Engineer: The target is a DsrE family protein: MKVAYVISSDNSRKILRDMIIPQLEQGIHGAEVVGMFFVFDNTFMLLEGTEIGERLSALHEKTGMVLLACDQCAIEREIQDRLVSGAAIGCFPILYPTLGSAGAEQIITL
The starting antibody Fv is: VH: QVQLQESGPGLVKPSQTLSLTCSFSGFSLSTSSVPVGWIRQPSGKGLEWLAHILSIRLINYNPSLKSRLTISKDTSKNQVSLKITSVTAADTAVYFCARGLKSSTALESWGQGTLVTVSS VL: DIQMTQSTSSLSASVGDRVTITCRASQSVGYNLNWYQQKPGKAVKLLIYWVSRLDSGVPSRFSGSGSGTDYTLTISSLQQEDFATYFCQQSNILSSTFGQGTKLEIK

Modelled complex:
Amino acid sequence: MKVAYVISSDNSRKILRDMIIPQLEQGIHGAEVVGMFFVFDNTFMLLEGTEIGERLSALHEKTGMVLLACDQCAIEREIQDRLVSGAAIGCFPILYPTLGSAGAEQIITL
Amino acid sequence: QVQLQESGPGLVKPSQTLSLTCSFSGFSLSTSSVPVGWIRQPSGKGLEWLAHILSIRLINYNPSLKSRLTISKDTSKNQVSLKITSVTAADTAVYFCARGLKSSTALESWGQGTLVTVSS
Amino acid sequence: DIQMTQSTSSLSASVGDRVTITCRASQSVGYNLNWYQQKPGKAVKLLIYWVSRLDSGVPSRFSGSGSGTDYTLTISSLQQEDFATYFCQQSNILSSTFGQGTKLEIK
């Protein structure tokens, strides 16, 4: 099953760091994650030099997993030029076609 | 210093497949995920976006040309390629490859372009 | 399918002039608007991305503005090296479209 995550809640950081990222690195997550979309303060997880951001970038390099930061959120926070390699900015209007093109069968909001 | 160099056949006969290659130096496709695009410009005309590849999961094409285009990336050769099938005189143009900014599809580094003429 | 229109195909101006080039999108493109400069025999140069951000090495006399569907490139005091063709572009992950170009010529 191919899934995508929308990373939107306060708990998303711990879920990614402690559960999903380690599981993807070990190949035991149980689903193929084709993309992640980060909104609000969660866009800071894609900053270059951060533990979570660099691990997601490595997973992107390995699998082609799409990494998107909300463009309004990233620009308001002034981080759009400091995202990890493989991250891009996008918006809700292009999110759904982008995840569909990446093969997502379900979109799960965290 | 990042440099891009297009290479192509120069002359192609109608109905054949046009193959183009963009070679990168000063930059590694295997260690970086940046967008790479192909753009063309017929003589005396404007720029026309053909395709870009952001990752193996994100390849998009100009809708009017999509059925004839294939973009691919070869990280072992540090190259991105474009194929255009069933060419006509309308495909005569200068072809550019370009690399996007980190985290953007804005095209910062462009090759000098390679002329392709479609002629019998 | 987003169309980008530069209604002025050619502009004449003198060194020192303030020049404004306009670009209209067929629908809102938000921040996904870039400007390029093309001179004969030279590589195409990115000037501005995300509407108003100057690319590295671009002189401060260049500026960009706009929102929604209407965008402008402004050159505050035209220099000899600025005579070129200027293209706007909408660009996002899904697609990209260039305007037709505006040729800036010496008066």
């Amino acid at each position: 099953m191919k899934v995508a995550y929308v990373i939107s809640s306060d708990n998303s950081r711990k879920i990614l760091r402690d559960m999903i990222i380690p599981q993807l690195e070990q190949g035991i997550h149980g689903a193929e994650v084709v993309g992640m979309f980060f909104v609000f303060d969660n866009t800071f997880m894609l900053l270059e030099g951060t533990e979570i951001g660099e691990r997601l970038s490595a997973l992107h390099e390995k699998t082609g997993m799409v990494l998107l930061a909300c463009d309004q959120c990233a620009i308001e926070r002034e981080i759009q030029d400091r995202l990890v390699s493989g991250a891009a900015i996008g918006c809700f209007p292009i999110l759904y076609p982008t995840l569909g093109s990446a093969g997502a069968e379900q979109i799960i909001t965290l | 210093q990042v440099q891009l160099q297009e290479s192509g056949p120069g002359l192609v006969k109608p109905s054949q497949t046009l193959s183009l290659t963009c070679s990168f130096s000063g930059f590694s496709l295997s260690t970086s995920s940046v967008p790479v695009g192909w753009i063309r410009q017929p003589s005396g005309k404007g720029l026309e976006w053909l395709a870009h590849i952001l990752s193996i999961r994100l390849i998009n094409y100009n809708p009017s040309l999509k059925s004839r285009l294939t973009i691919s990336k070869d990280t072992s050769k540090n190259q991105v390629s474009l194929k255009i099938t069933s060419v006509t005189a309308a495909d005569t143009a200068v072809y550019f490859c370009a690399r996007g900014l980190k985290s953007s599809t804005a095209l910062e580094s462009w090759g000098q372009g390679t002329l392709v003429t479609v002629s019998s | 399918d987003i169309q980008m229109t530069q209604s002025t195909s050619s502009l004449s101006a003198s060194v020192g002039d303030r020049v404004t080039i306009t670009c209209r999108a067929s629908q809102s493109v938000g921040y996904n608007l870039n400007w390029y400069q093309q001179k004969p025999g030279k590589a195409v140069k990115l000037l501005i991305y995300w509407v108003s951000r100057l690319d590295s090495g671009v002189p401060s006399r260049f500026s960009g503005s706009g929102s929604g569907t209407d965008y402008t490139l402004t050159i505050s005091s035209l220099q000899q090296e600025d005579f070129a063709t200027y293209f706007c572009q909408q660009s996002n992950i899904l697609s990209s479209t260039f305007g037709q170009g505006t040729k800036l010529e010496i008066k």

Analyst: All structures and binding effects here are predicted by computation, not measured in a laboratory.

Engineer: Numbering each chain sequentially, what does heavy T31H in CDR-H1 do?

Analyst: It is predicted to be neutral, so the starting design remains the parent. The threonine only grazes target E61, and histidine finds no lasting contact.

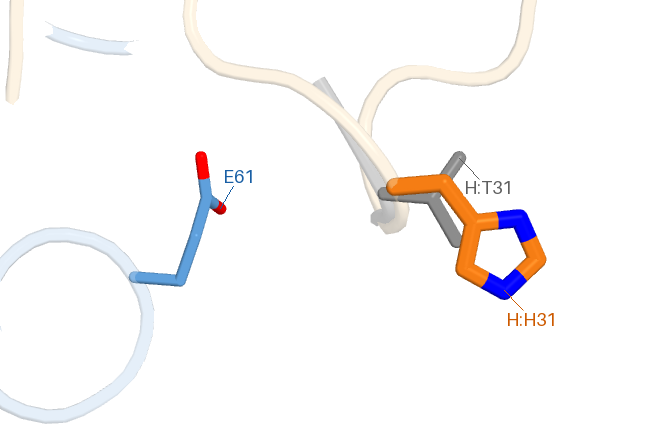
Heavy T31H near target E61, with the old side chain gray, the new one orange and target residues blue. Only one of the repeated predictions is pictured each time, with dashes for its possible hydrogen bonds; the description keeps to bonds found in a majority of the models.

Engineer: And its neighbour, heavy S30N?

Analyst: The modelled interface is about as good as before, and the parent stays. A faint contact with target E61 disappears, while heavy R57 gains a hydrogen bond to the backbone of target A102.

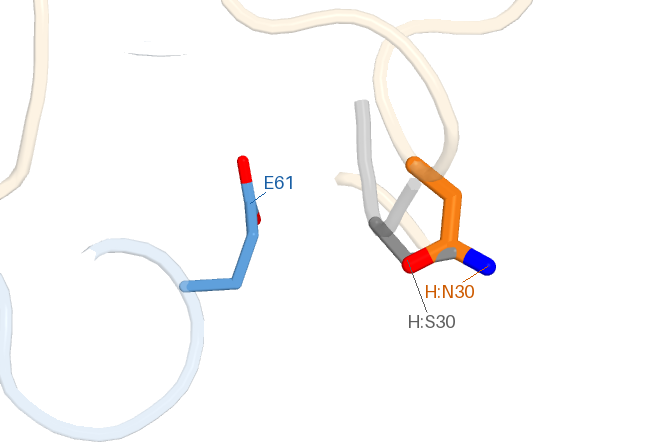
Heavy S30N near target E61.

Engineer: What about light I93L in CDR-L3?

Analyst: This mutant is predicted to bind more tightly and becomes the parent. Isoleucine rests against target L68 and I94, whereas leucine meets L68 and T98. Moving the branch farther from the backbone may fit this largely nonpolar patch better.

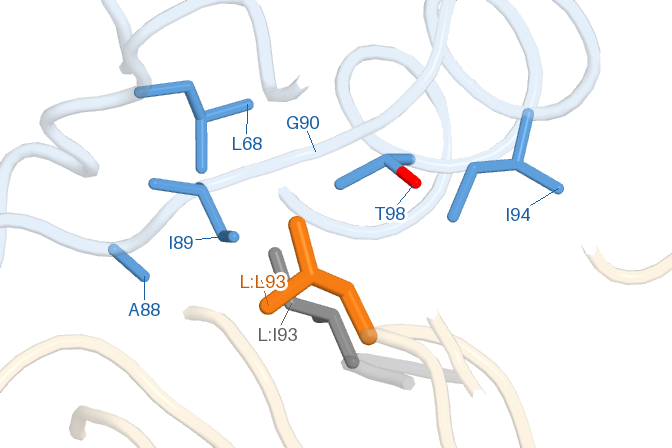
Light I93L among target L68, I94 and T98.

Engineer: How does heavy N60L+S103D fare?

Analyst: It is predicted to be severely damaging and is dropped. In the parent, heavy N60 in CDR-H2 brushes target S101, and heavy S103 in CDR-H3 hydrogen-bonds to the backbone of target A87 and I89. The mutant cannot be placed reliably, so its contacts are unknown. Aspartate may sit poorly beside backbone carbonyls, but either edit could be responsible.

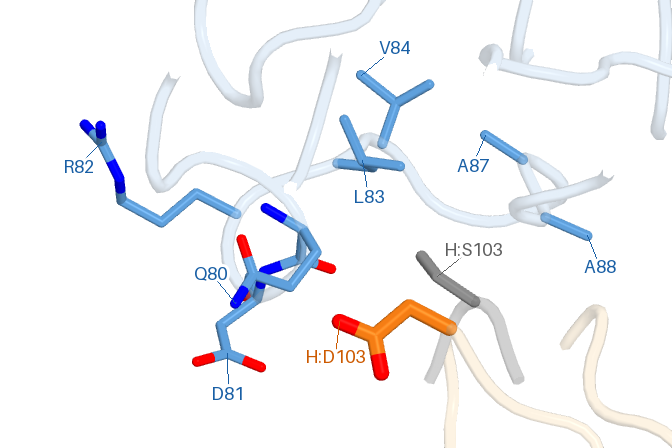
Heavy S103D near target L83, V84 and A87.

Engineer: And heavy S103V alone?

Analyst: Valine is predicted to be tolerated, without displacing the parent. The hydrogen bonds to target A87 and I89 give way to packing against target L83, so nonpolar contact can apparently compensate.

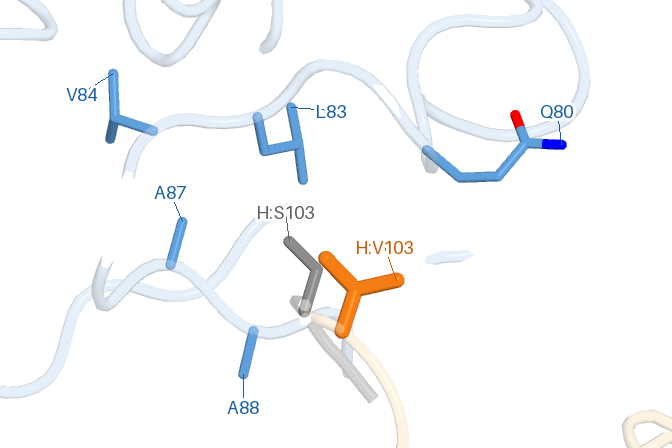
Heavy S103V beside target L83 and A87.

Engineer: What happens with heavy N60P+L101R?

Analyst: The modelled interface improves, and both edits are carried forward. Heavy L101 in CDR-H3 has no stable partner, but arginine forms a salt bridge with target D81. Proline gives up the marginal contact with target S101. Elsewhere, heavy L58 gains packing against target S101, light W50 against target I75, and light L93 against target G90. The charge pair is a plausible cause, though its effect is not isolated.

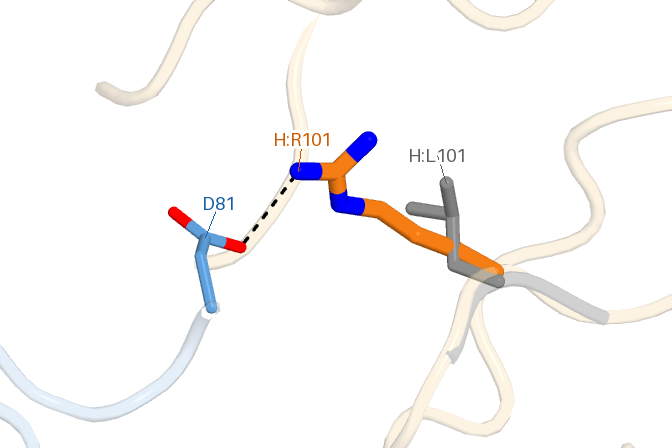
Heavy L101R with target D81.

Engineer: What of light W50H+L94Q?

Analyst: The pair is predicted to be neutral and is not kept. In CDR-L2, tryptophan covers target I75, Q80 and I89, while histidine reaches only I89. In CDR-L3, glutamine retains leucine's packing against target I94, P97 and T98, adding hydrogen bonds to target T98, S101 and the P97 backbone. These gains may offset the smaller ring's losses.

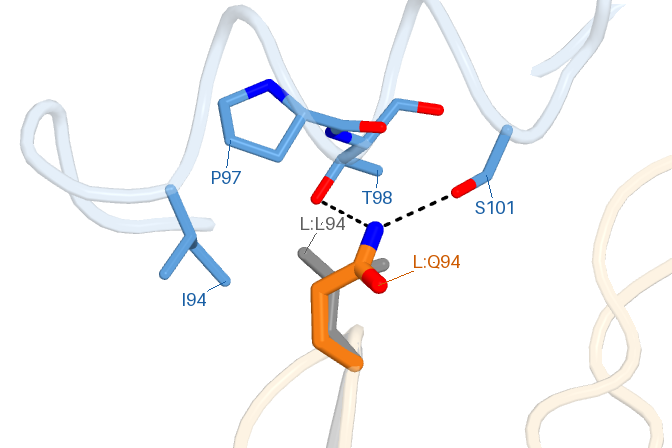
Light L94Q among target I94, P97, T98 and S101.

Engineer: And heavy L54I+R57Y in CDR-H2?

Analyst: This mutant is predicted to bind more weakly, so the parent stands. Neither residue at heavy 54 steadily touches the target. Tyrosine preserves arginine's packing and adds target M65, but replaces the salt bridge to target E32 with a hydrogen bond and loses the bond to the target T63 backbone. The missing charge probably matters, although heavy L54I could affect the loop.

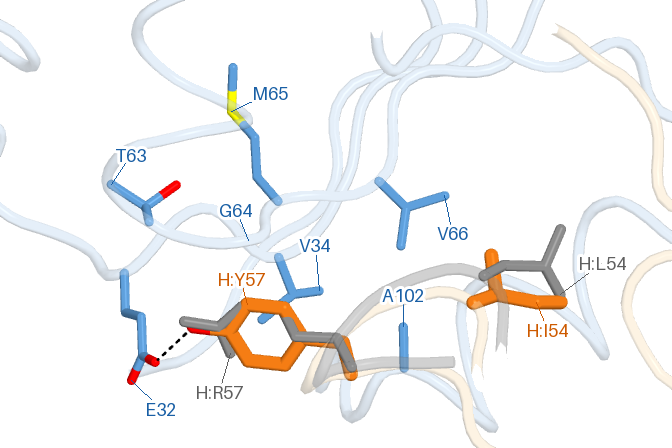
Heavy L54I+R57Y with target E32, V34, T63 and M65.

Engineer: What does heavy P35A+S55G do?

Analyst: The modelled interface deteriorates, and both edits are discarded. Heavy 35 in CDR-H1 has no persistent contact either way. Glycine loses the hydrogen bond from heavy S55 in CDR-H2 to the target G64 backbone, and heavy S33 loses its bond to target H60. New backbone bonds form nearby, but both edits may loosen the loops.

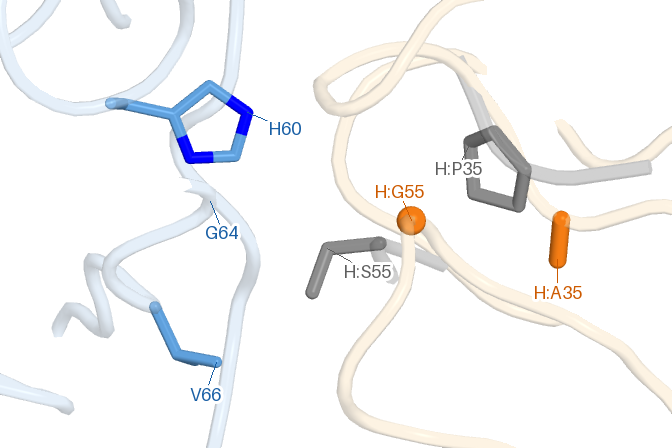
Heavy P35A+S55G with target H60, G64 and V66.

Engineer: And heavy S55W?

Analyst: It is predicted to be strongly deleterious, leaving the parent in place. Tryptophan abandons target G64, lying against G86, A87 and A88 and bonding to the G86 backbone. Heavy R57 loses its salt bridge to target E32, and heavy S33 its bond to target H60. The bulky ring seems to gain contacts at its neighbours' expense.

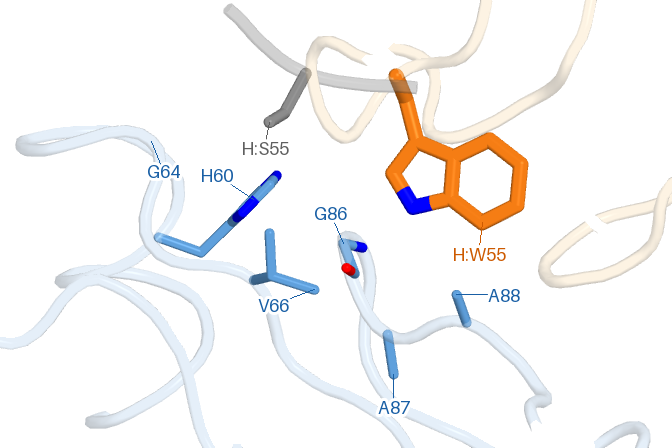
Heavy S55W with target G64, G86, A87 and A88.

Engineer: How about heavy S55E + light Y31H?

Analyst: The mutant is predicted to bind far more weakly and is set aside. Glutamate exchanges the bond to target G64 for one from its own backbone to target H60. Heavy S33 loses that histidine, and heavy R57 no longer lies against target V34 and A102. In CDR-L1, the new histidine keeps target I75 but loses Q72. Serine may suit heavy 55 in both size and bonding, though the light edit could contribute.

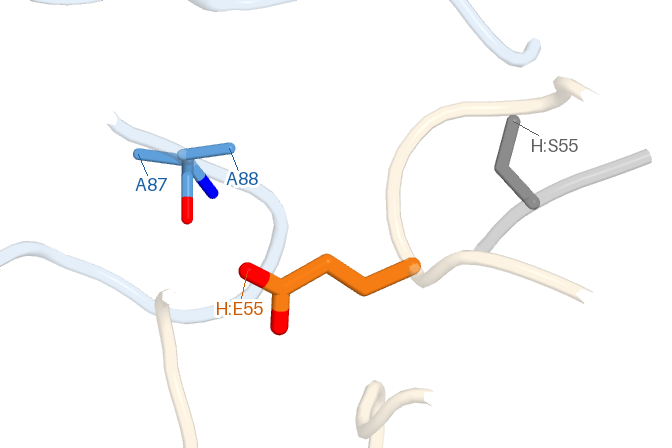
Heavy S55E near target A87 and A88, with the old binder laid onto the new pose.

Engineer: What comes of heavy L58H + light L94V?

Analyst: The modelled interface deteriorates sharply, so the parent is retained. Heavy 58 leaves target V66, T98 and S101 for H60, while the shorter valine keeps only target T98. The binder shifts, breaking polar links to target E32, H60 and G64. The two leucines may jointly seat it around target T98.

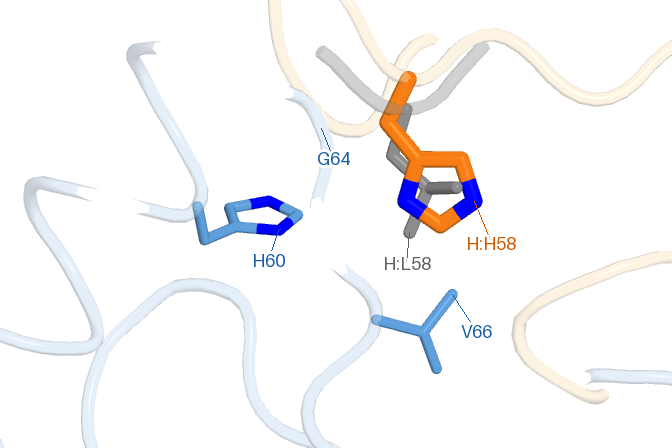
Heavy L58H with target H60, G64 and V66, the old binder overlaid on the new pose.

Engineer: And light N32Q+N92D?

Analyst: Together they are predicted to be beneficial, giving a new parent. Light N32 in CDR-L1 hardly reaches target D71 and C91, whereas the longer glutamine hydrogen-bonds to D71. Light 92 in CDR-L3 contacts target I94 before and after, and heavy S103 gains packing against target I89. Extra reach may explain the gain, but aspartate could share the credit.

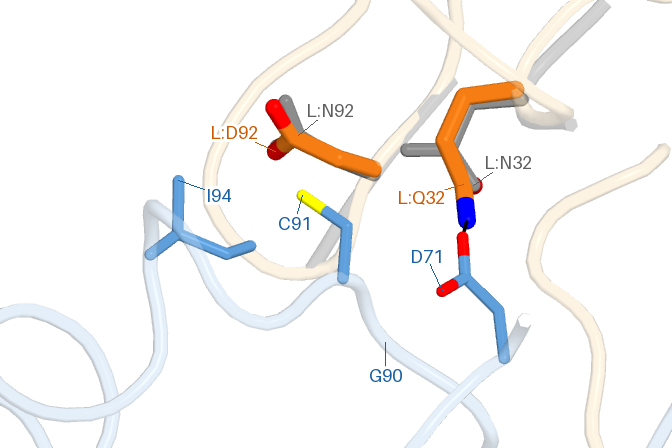
Light N32Q+N92D with target D71, C91 and I94.

Engineer: What about light Y49I+L94Y?

Analyst: That pair is predicted to be highly damaging and is rejected. Isoleucine removes the framework tyrosine's hydrogen bond to target D81. Tyrosine at light 94 keeps target T98 but trades I94 and P97 for V66. The binder moves, losing heavy-chain contacts with target H60 and G64, perhaps because the ring is too large for leucine's place.

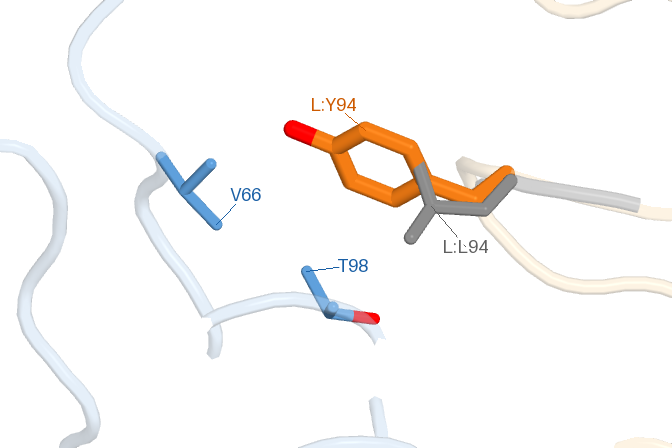
Light L94Y with target V66 and T98, the old binder superposed on the new pose.

Engineer: And heavy K102R + light Q32N?

Analyst: It is predicted to bind more weakly, and the parent holds. In CDR-H3, arginine reproduces lysine's salt bridge to target E48 and bond to the target L83 backbone. Restoring asparagine loses the bond to target D71, and heavy S103 loses its packing against target I89. This suggests glutamine's length matters, without clearing arginine.

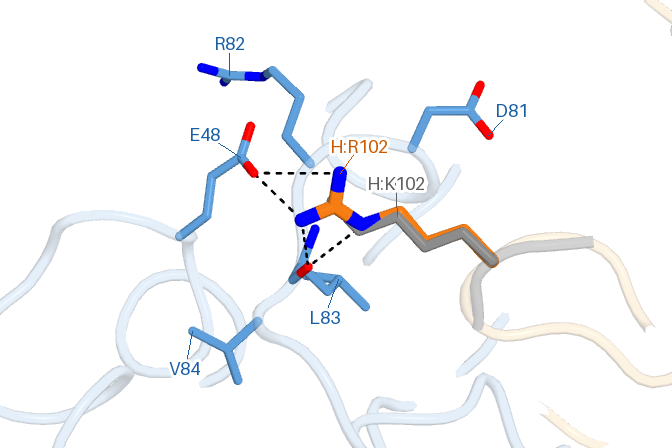
Heavy K102R with target E48 and L83.

Engineer: Which design is best overall?

Analyst: The current parent, combining heavy N60P+L101R with light N32Q+N92D+I93L, is predicted to bind much more tightly than the start, with a confidently modelled interface: VH: QVQLQESGPGLVKPSQTLSLTCSFSGFSLSTSSVPVGWIRQPSGKGLEWLAHILSIRLIPYNPSLKSRLTISKDTSKNQVSLKITSVTAADTAVYFCARGRKSSTALESWGQGTLVTVSS VL: DIQMTQSTSSLSASVGDRVTITCRASQSVGYQLNWYQQKPGKAVKLLIYWVSRLDSGVPSRFSGSGSGTDYTLTISSLQQEDFATYFCQQSDLLSSTFGQGTKLEIK

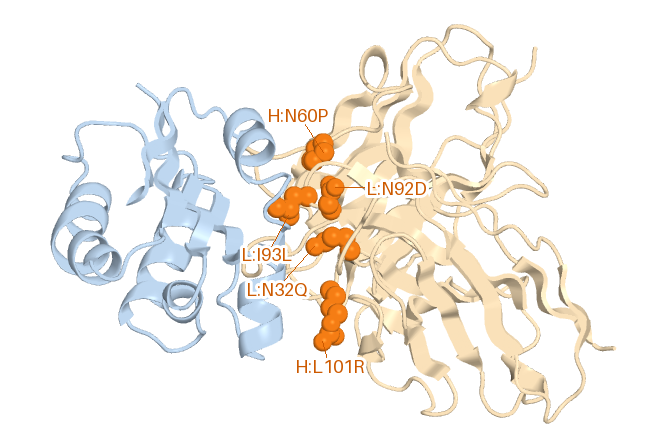
The final complex, target pale blue and binder pale orange, with side chains that differ from the start as orange spheres.

Engineer: What does this target want from a binder?

Analyst: The predictions favor positive side chains at heavy 57, 101 and 102, facing target E32, D81 and E48 respectively. They favor leucines at heavy 58 and light 93 and 94 around target V66, L68, I94 and T98, with aromatics at light 31 and 50 against target I75. Glutamine at light 94 is tolerated alongside light W50H.

Hydrogen bonds complete the fit: heavy S33 to target H60, heavy S55 to target G64, light Q32 to target D71 and light Y49 to target D81. Heavy 103 accepts serine or valine.

The clearest thing to avoid is bulk at heavy 55. Paired edits also caution against glycine or glutamate there, aspartate at heavy 103, removing the charge at heavy 57, histidine at heavy 58, and valine or tyrosine at light 94. The predictions favor new contacts that leave the existing polar network intact.